# A minibinder at the surface of a DNA repair methyltransferase

The target was methylated-DNA--[protein]-cysteine S-methyltransferase, possibly a single domain of it: MAEIEHRYHIFETAGGYCGIAWSSRGISRFQLPTRSADATERNLRRRDPTAQPADPTPEISQAIAAAKRYFNGEKIDFSDFRLDLEGQEDFFRQIYDALRRVGWGHTTTYGTLAKELGAGPQAARDVGQAMAKNPVPLIIPCHRVLAAGGKVGGFSAPGGATAKVHMLELEGVRLAPPEPAQQSLLL

The starting design was a minibinder of 65 residues: SEELYEEVGDLMMKVYKHFDDEEAKEVFGGDMDEMAGAKDEKEMRRLFRKLERKLLRKIAEKLAQ

Backbone model:
Amino acid sequence: MAEIEHRYHIFETAGGYCGIAWSSRGISRFQLPTRSADATERNLRRRDPTAQPADPTPEISQAIAAAKRYFNGEKIDFSDFRLDLEGQEDFFRQIYDALRRVGWGHTTTYGTLAKELGAGPQAARDVGQAMAKNPVPLIIPCHRVLAAGGKVGGFSAPGGATAKVHMLELEGVRLAPPEPAQQSLLL
Amino acid sequence: SEELYEEVGDLMMKVYKHFDDEEAKEVFGGDMDEMAGAKDEKEMRRLFRKLERKLLRKIAEKLAQ
Repeated sequence: MAEIEHRYHIFETAGGYCGIAWSSRGISRFQLPTRSADATERNLRRRDPTAQPADPTPEISQAIAAAKRYFNGEKIDFSDFRLDLEGQEDFFRQIYDALRRVGWGHTTTYGTLAKELGAGPQAARDVGQAMAKNPVPLIIPCHRVLAAGGKVGGFSAPGGATAKVHMLELEGVRLAPPEPAQQSLLL
Repeated sequence: SEELYEEVGDLMMKVYKHFDDEEAKEVFGGDMDEMAGAKDEKEMRRLFRKLERKLLRKIAEKLAQ
């Protein structure tokens, strides 16, 4: 049985250097921007060390163009891009499918997601883990998941909560500033 | 309550942001299990704050290396 090979490409947006990885099944990873192409590539390769650099396919080129437009502030619907989530646990895939239905400019919360997928402390823990380990941020919009009381909460991407706030502002979402204690956890 | 689960989700995201799965299980697994077994919301909030303080300490230790 042939192994599915992963490819990747690094590209520049108005938000900085992003990375995208894919297989024949679809997009398998997205790296949210950093200020350095080399740093973005290192971050992406750490999560998928076997991926080889390649020129984008037509399908991947469309996703890259959409990402560039998104970081220019355009309203973009990523829901039709194929994802390769074969490496993800079934419960995480359920969380990601639910999250993909939260459209541009809309938000949800950890609690709402936990309730939709099973109530209780375990579901909340699983949602938190799924957000931290999201393989395809932006397209699986973990930046749209808020903490208690509409607070930004944490974010696993480079730049932490500041990056999350920026993405939400691009989408026209108004937020209260992060509290000092929350900012200290992000450092 | 729904607010508490929102706080738990955010806290767990921060745990897994800073610690890999094995490290998180070793360092925080007992605390997570205690919260899952909490008898009521008051106990769960107490255990949550305990875990939050522990997380801050462990992050600070990691950054100091």

The site was largely helical. Target residues P121 to K133 formed its centre, with T109 to K115 on one side and loop residues A147, A148 and G153 to S156 nearby. The binder laid helix 1 along this surface, from E2 to K17. Its other helices added contacts from D21, M32 and M44 to target K133, R125 and P121, respectively.

All structures and outcomes here were computed, and none was measured. Each design was made from the current lead, the best sequence up to that point, and compared with it.

## The middle of helix 1

The mutation D10E was predicted to be tolerated, scoring about level with the starting design. Binder D10 had rested against target Y110, A147 and G153 and formed a hydrogen bond to the backbone of G154. Glutamate, one methylene longer, kept that bond and the Y110 contact but gave up the other two. Nearby, binder E6 gained target G111, while binder M13 lost target F155. The preserved backbone bond may explain why so little changed. The starting design remained the current lead.

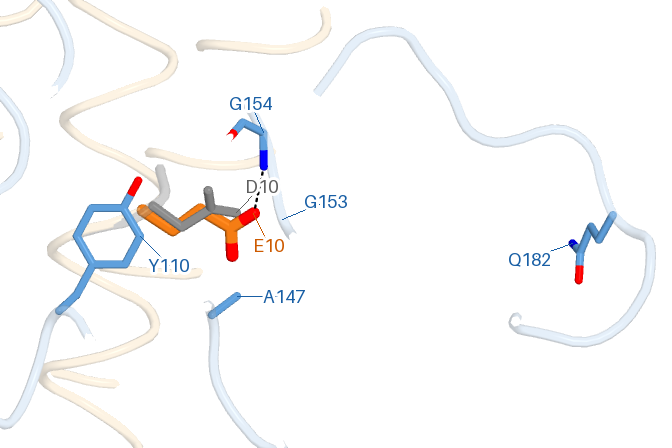
Binder mutation D10E, with the old side chain in gray, the new one in orange, and target Y110, A147, G153 and G154 in blue. The close-ups each come from a single predicted structure, whose polar contacts are dashed; only those that persist from model to model count as bonds in the text.

With M13V, predicted affinity fell. The binder's methionine had reached across target Y110, G128, M131, A132, G154 and F155, whereas the valine design could not be placed on the target with confidence. Valine is also hydrophobic, but it is short, branched near the backbone and less suited to a helix, and it probably could not fill the same space. Methionine was retained.

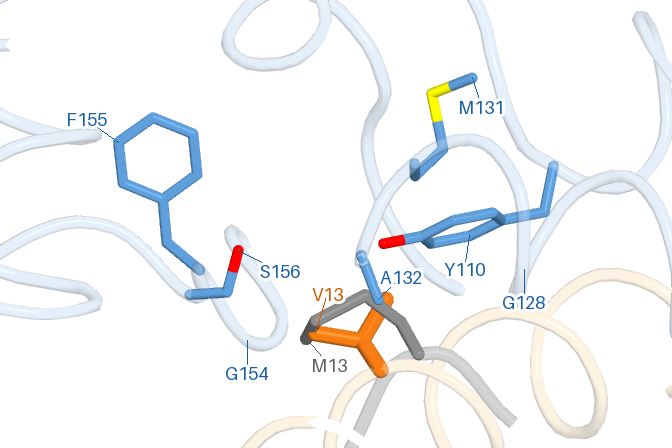
Binder mutation M13V among target Y110, G128, M131, A132 and F155.

## Helix 4, off the contact surface

L56R left predicted affinity essentially unchanged and was not carried forward. Neither leucine nor arginine made a persistent contact with the target from this binder position, which plausibly explains why a charge could replace a hydrocarbon at no evident cost.

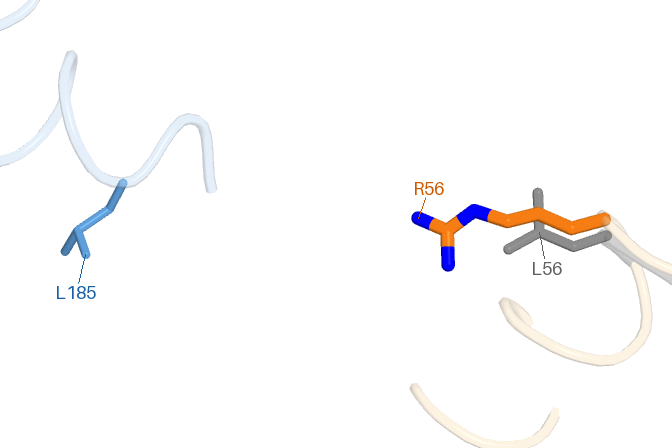
Binder mutation L56R, shown with target L185.

## The first turns of helix 1

Y5G was predicted to be tolerated. The binder's tyrosine had lain against target G120, P121 and A124. Glycine only grazed target Y110, G111 and A124, and binder D10 lost its contact with target G153. The contacts do not explain why removing an entire aromatic side chain cost so little. The current lead kept Y5.

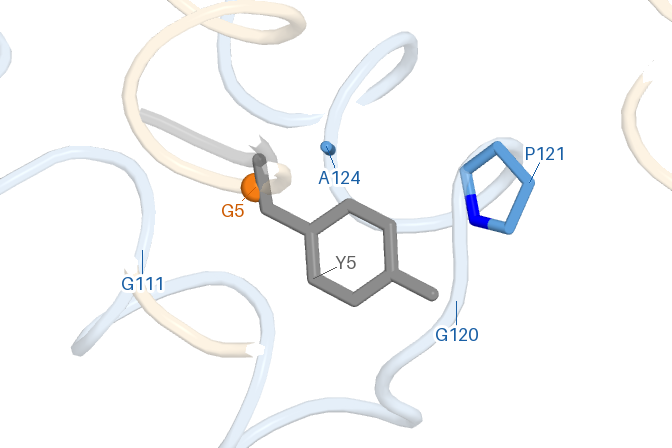
Binder mutation Y5G beside target G111, G120, P121 and A124.

The E2R design was far inferior by the score and was set aside. Binder E2 had made a hydrogen bond to target T112 and a salt bridge with K115, but with arginine no reliable complex emerged. Reversing the charge would put a positive group near that lysine, so the likely cause was an attraction turned into a repulsion.

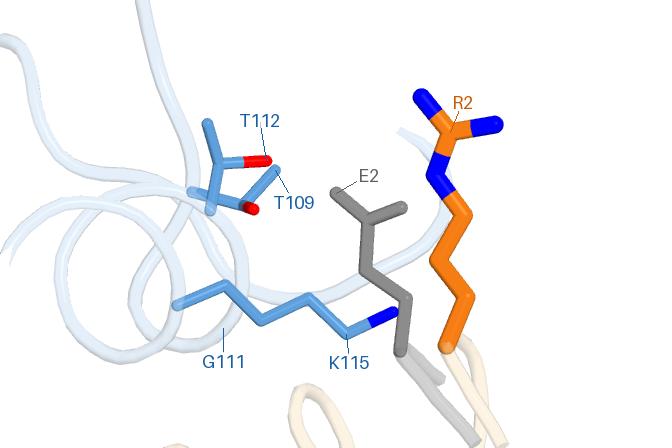
Binder mutation E2R near target T109, G111, T112 and K115.

Predicted affinity fell steeply with E6W. The binder's glutamate had sat against target T109 and A148, forming a hydrogen bond to the threonine. The tryptophan design had no well-defined binding mode. A rigid indole was probably too bulky for this spot and a poor substitute for the polar contact. The current lead was unchanged.

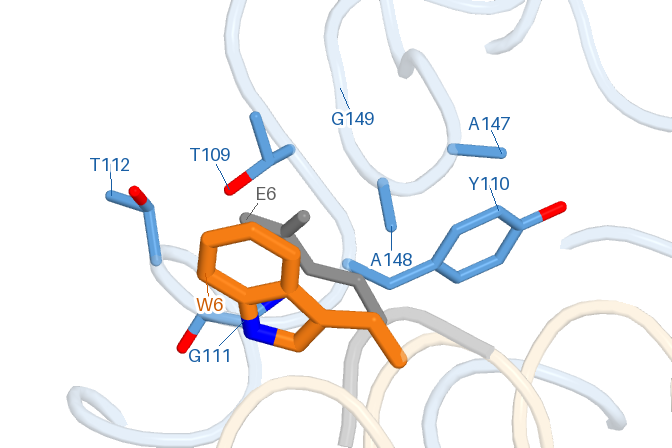
Binder mutation E6W with target T109 to T112 and A147 to G149.

## The surface around target P121 and R125

V8I, in helix 1, was predicted to be strongly advantageous. Binder V8 had touched only target A124, and isoleucine extended that contact to P121. Binder M32 also gained target P121, and binder L56 met target L187, although binder D10 lost target G153. One extra carbon seems to have improved the nonpolar fit around the proline ring without bringing a polar group that needed a partner. This design became the current lead.

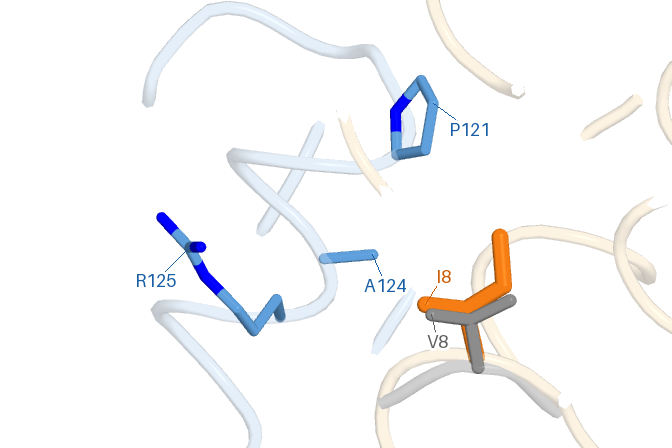
Binder mutation V8I facing target P121, A124 and R125.

Predicted affinity rose with M32W, in helix 3. Tryptophan lay against the same target residues as methionine had, P121 and R125. Around it, binder Y16 gained a hydrogen bond to target R125, while binder M44 and L63 lost their contacts with target P121 and L186. A flat aromatic face is well suited to both a proline ring and an arginine side chain, so the gain may have come from better coverage of the same partners. W32 joined I8 in the current lead.

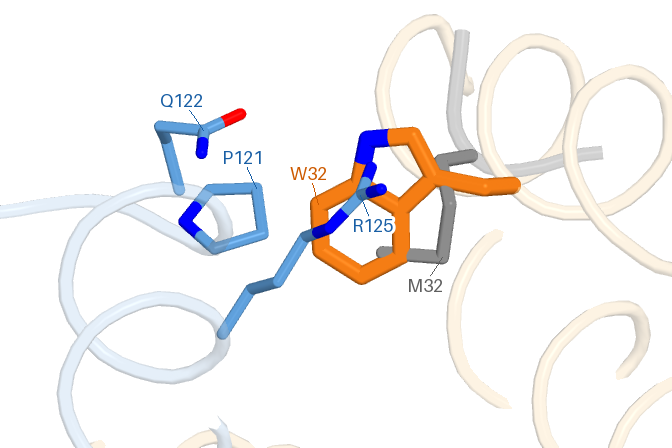
Binder mutation M32W at target P121, Q122 and R125, with the old binder laid onto the new pose.

W32Y was neither superior nor inferior by the score. Tyrosine stayed against target R125 and exchanged the packing with P121 for a hydrogen bond to its backbone. Binder E2, M12 and F28 picked up contacts with target G111, G128 and R125, respectively. The result suggested that either aromatic ring could serve here, and tryptophan stayed in the current lead.

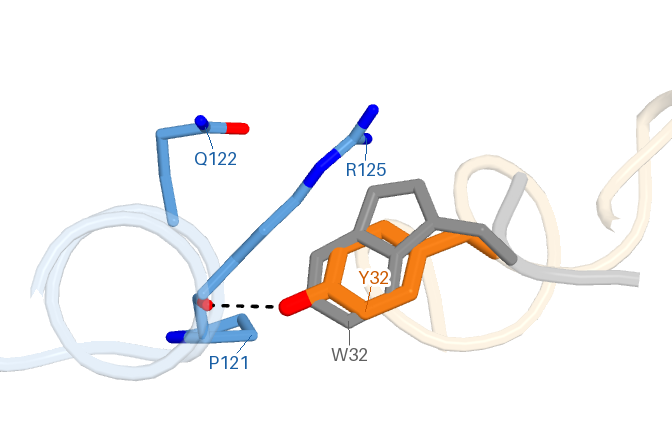
Binder mutation W32Y beside target P121, Q122 and R125.

G9W, in helix 1, was predicted to be severely damaging and was dropped. Binder G9 had only brushed target Y110, A124 and G128, yet with tryptophan there the binder could not be positioned reliably. Glycine probably allowed the helix to approach the target closely, leaving no room for a large ring. A residue with little contact can still matter through its small size.

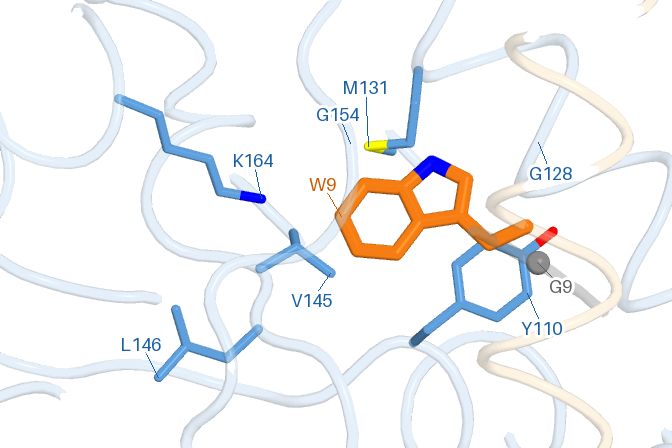
Binder mutation G9W among target Y110, G128, M131, V145, L146 and G154.

With W32Q, predicted affinity fell sharply. Glutamine kept contact with target R125 and formed a hydrogen bond to it, but no longer covered P121. Binder Y16 lost its own bond to target R125, and binder M13 lost target Y110. New contacts from binder E2 to target G111 and T112, and from binder I8 to target R125, did not compensate. Taken with methionine, tryptophan and tyrosine, this suggested that position 32 benefited more from a broad, largely nonpolar surface than from a polar link to the arginine. W32 was kept.

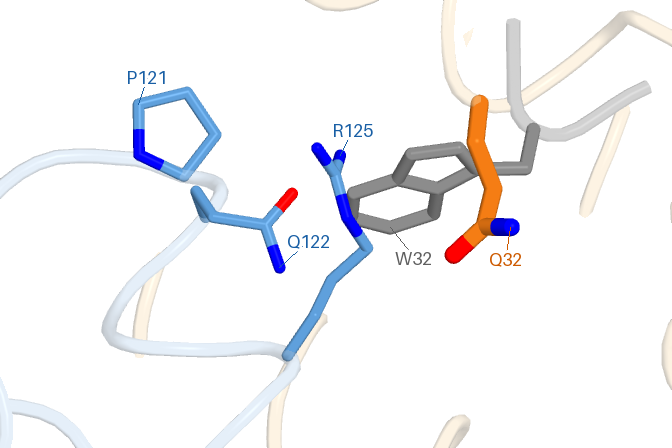
Binder mutation W32Q with target P121, Q122 and R125.

A36F, one turn farther along helix 3, proved far inferior by the score. Binder A36 had made only glancing contact with target P121, and the phenylalanine design gave no trustworthy arrangement of the two proteins. With binder I8 and W32 already against that proline, another ring may have crowded the site. Alanine stayed.

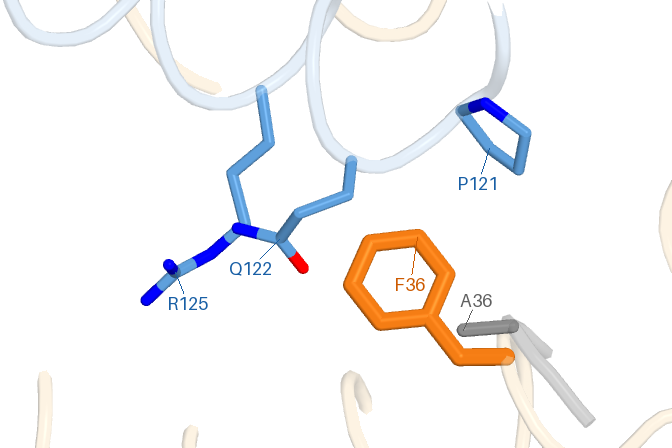
Binder mutation A36F near target P121, Q122 and R125.

## Helix 1 along target T109 and Y110

E6S was predicted to be highly advantageous. Serine preserved the glutamate's hydrogen bond to target T109 and its contact with A148, and added a hydrogen bond to the backbone of G111. Binder E2 gained hydrogen bonds to target T109 and T112 and a contact with G111, while giving up its salt bridge with K115. Binder I8 lost its contact with target P121.

A short hydroxyl side chain probably let this end of the helix settle into a closer polar network, a reading consistent with the poor result for tryptophan at the same position. Evidently the salt bridge from binder E2 was dispensable in this setting. S6 was carried forward with I8 and W32.

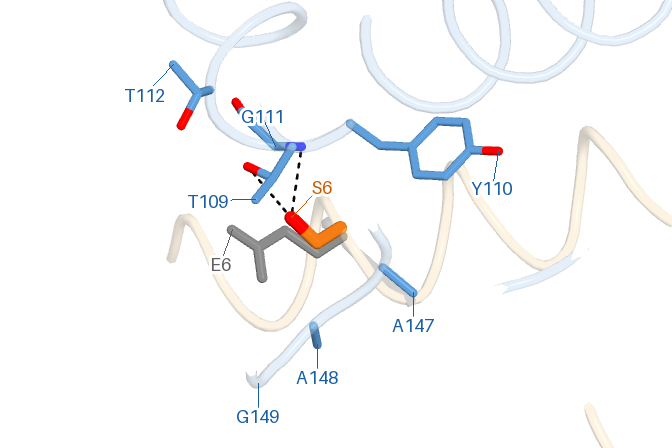
Binder mutation E6S beside target T109, G111, T112 and A148.

M13D made predicted affinity fall a long way. In the current lead, binder M13 touched target Y110, G128, M131, A132 and G154 to S156. With aspartate, the placement of the binder became uncertain. Like valine, aspartate lacks methionine's reach, and it would also bury a charge against a mostly nonpolar patch, which may account for the heavier penalty. The mutation was not kept.

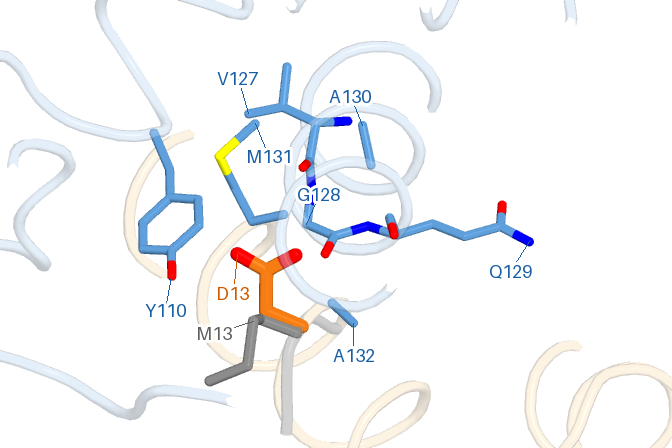
Binder mutation M13D, laid onto the earlier design's pose, with target Y110 and V127 to A132.

## Helix 4 at the rim

The M44I design was markedly inferior by the score and was discarded. Binder M44 lay against target P121 in the current lead, whereas isoleucine scarcely reached it. Contacts from binder F28 to target R125 and from binder L63 to target L186 also disappeared. The branched side chain may have disturbed the packing of the binder's helices. The lost proline contact alone hardly explains so large a penalty, since M32W had also removed it.

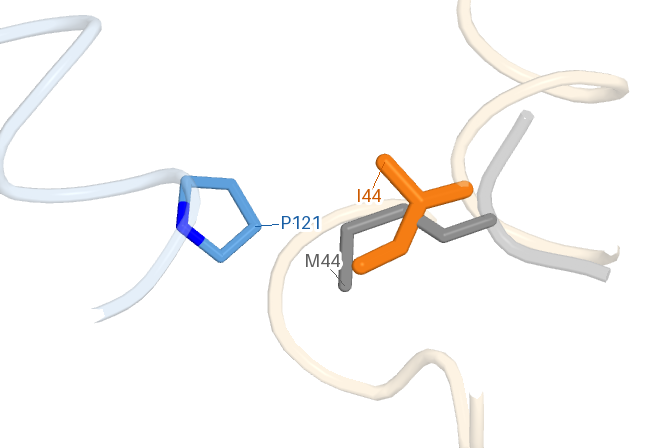
Binder mutation M44I next to target P121.

L63I was predicted to be tolerated, with no clear gain. Binder L63 had leaned on target L186, while isoleucine only skimmed L187. This contact joined the ends of both chains, where structure is often mobile, and it probably contributed little. The current lead retained leucine.

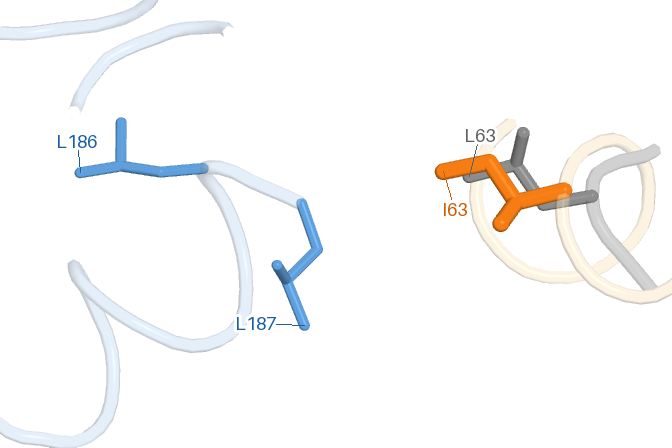
Binder mutation L63I by target L186 and L187.

## The target loop at G153 and G154

Predicted affinity fell with D10W. Tryptophan kept the aspartate's contacts with target Y110 and A147 and spread over G153, G154, Q182 and L185, but the hydrogen bond to the G154 backbone was gone. Binder L56 gained target L185. Binder E2, however, lost its bond to target T109 and its contact with K115, and binder H18 lost a bond to the backbone of target L186. Since glutamate had kept the G154 bond and was tolerated, the wider packing probably failed to repay the lost polar interactions. D10 stayed.

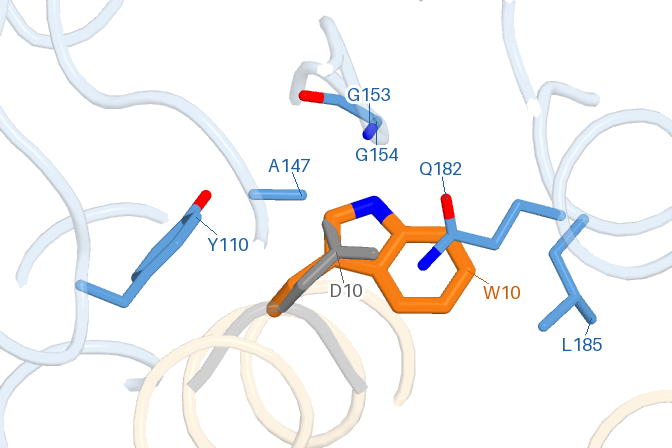
Binder mutation D10W among target Y110, A147, G153, G154, Q182 and L185.

## The interface as a whole

The best design combined E6S, V8I and M32W. It was far superior to the starting design by the score, and its interface was predicted with confidence.

Its sequence was: SEELYSEIGDLMMKVYKHFDDEEAKEVFGGDWDEMAGAKDEKEMRRLFRKLERKLLRKIAEKLAQ

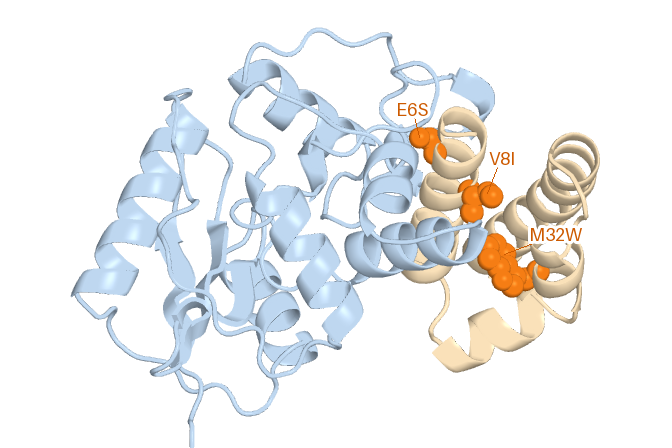
The final complex, with the target in pale blue, the binder in pale orange and the side chains that differ from the start as orange spheres.

The predictions favored a binder anchored by helix 1. Near target T109 to K115, they preferred glutamate at binder position 2 and a small hydrogen-bonding serine at 6. Farther along, they favored isoleucine at 8, glycine over a bulky ring at 9, an acidic residue bonded to the target G154 backbone at 10, and a long, flexible, nonpolar methionine at 13. Around target P121 and R125, they favored an aromatic residue at binder position 32, supported by methionine at 44. Binder positions 5, 56 and 63 were indifferent to the single substitution tried at each.

The changes to avoid, by these predictions, were a positive charge at binder position 2, large rings at 6, 9, 10 or 36, a short or charged side chain at 13, glutamine at 32 and isoleucine at 44.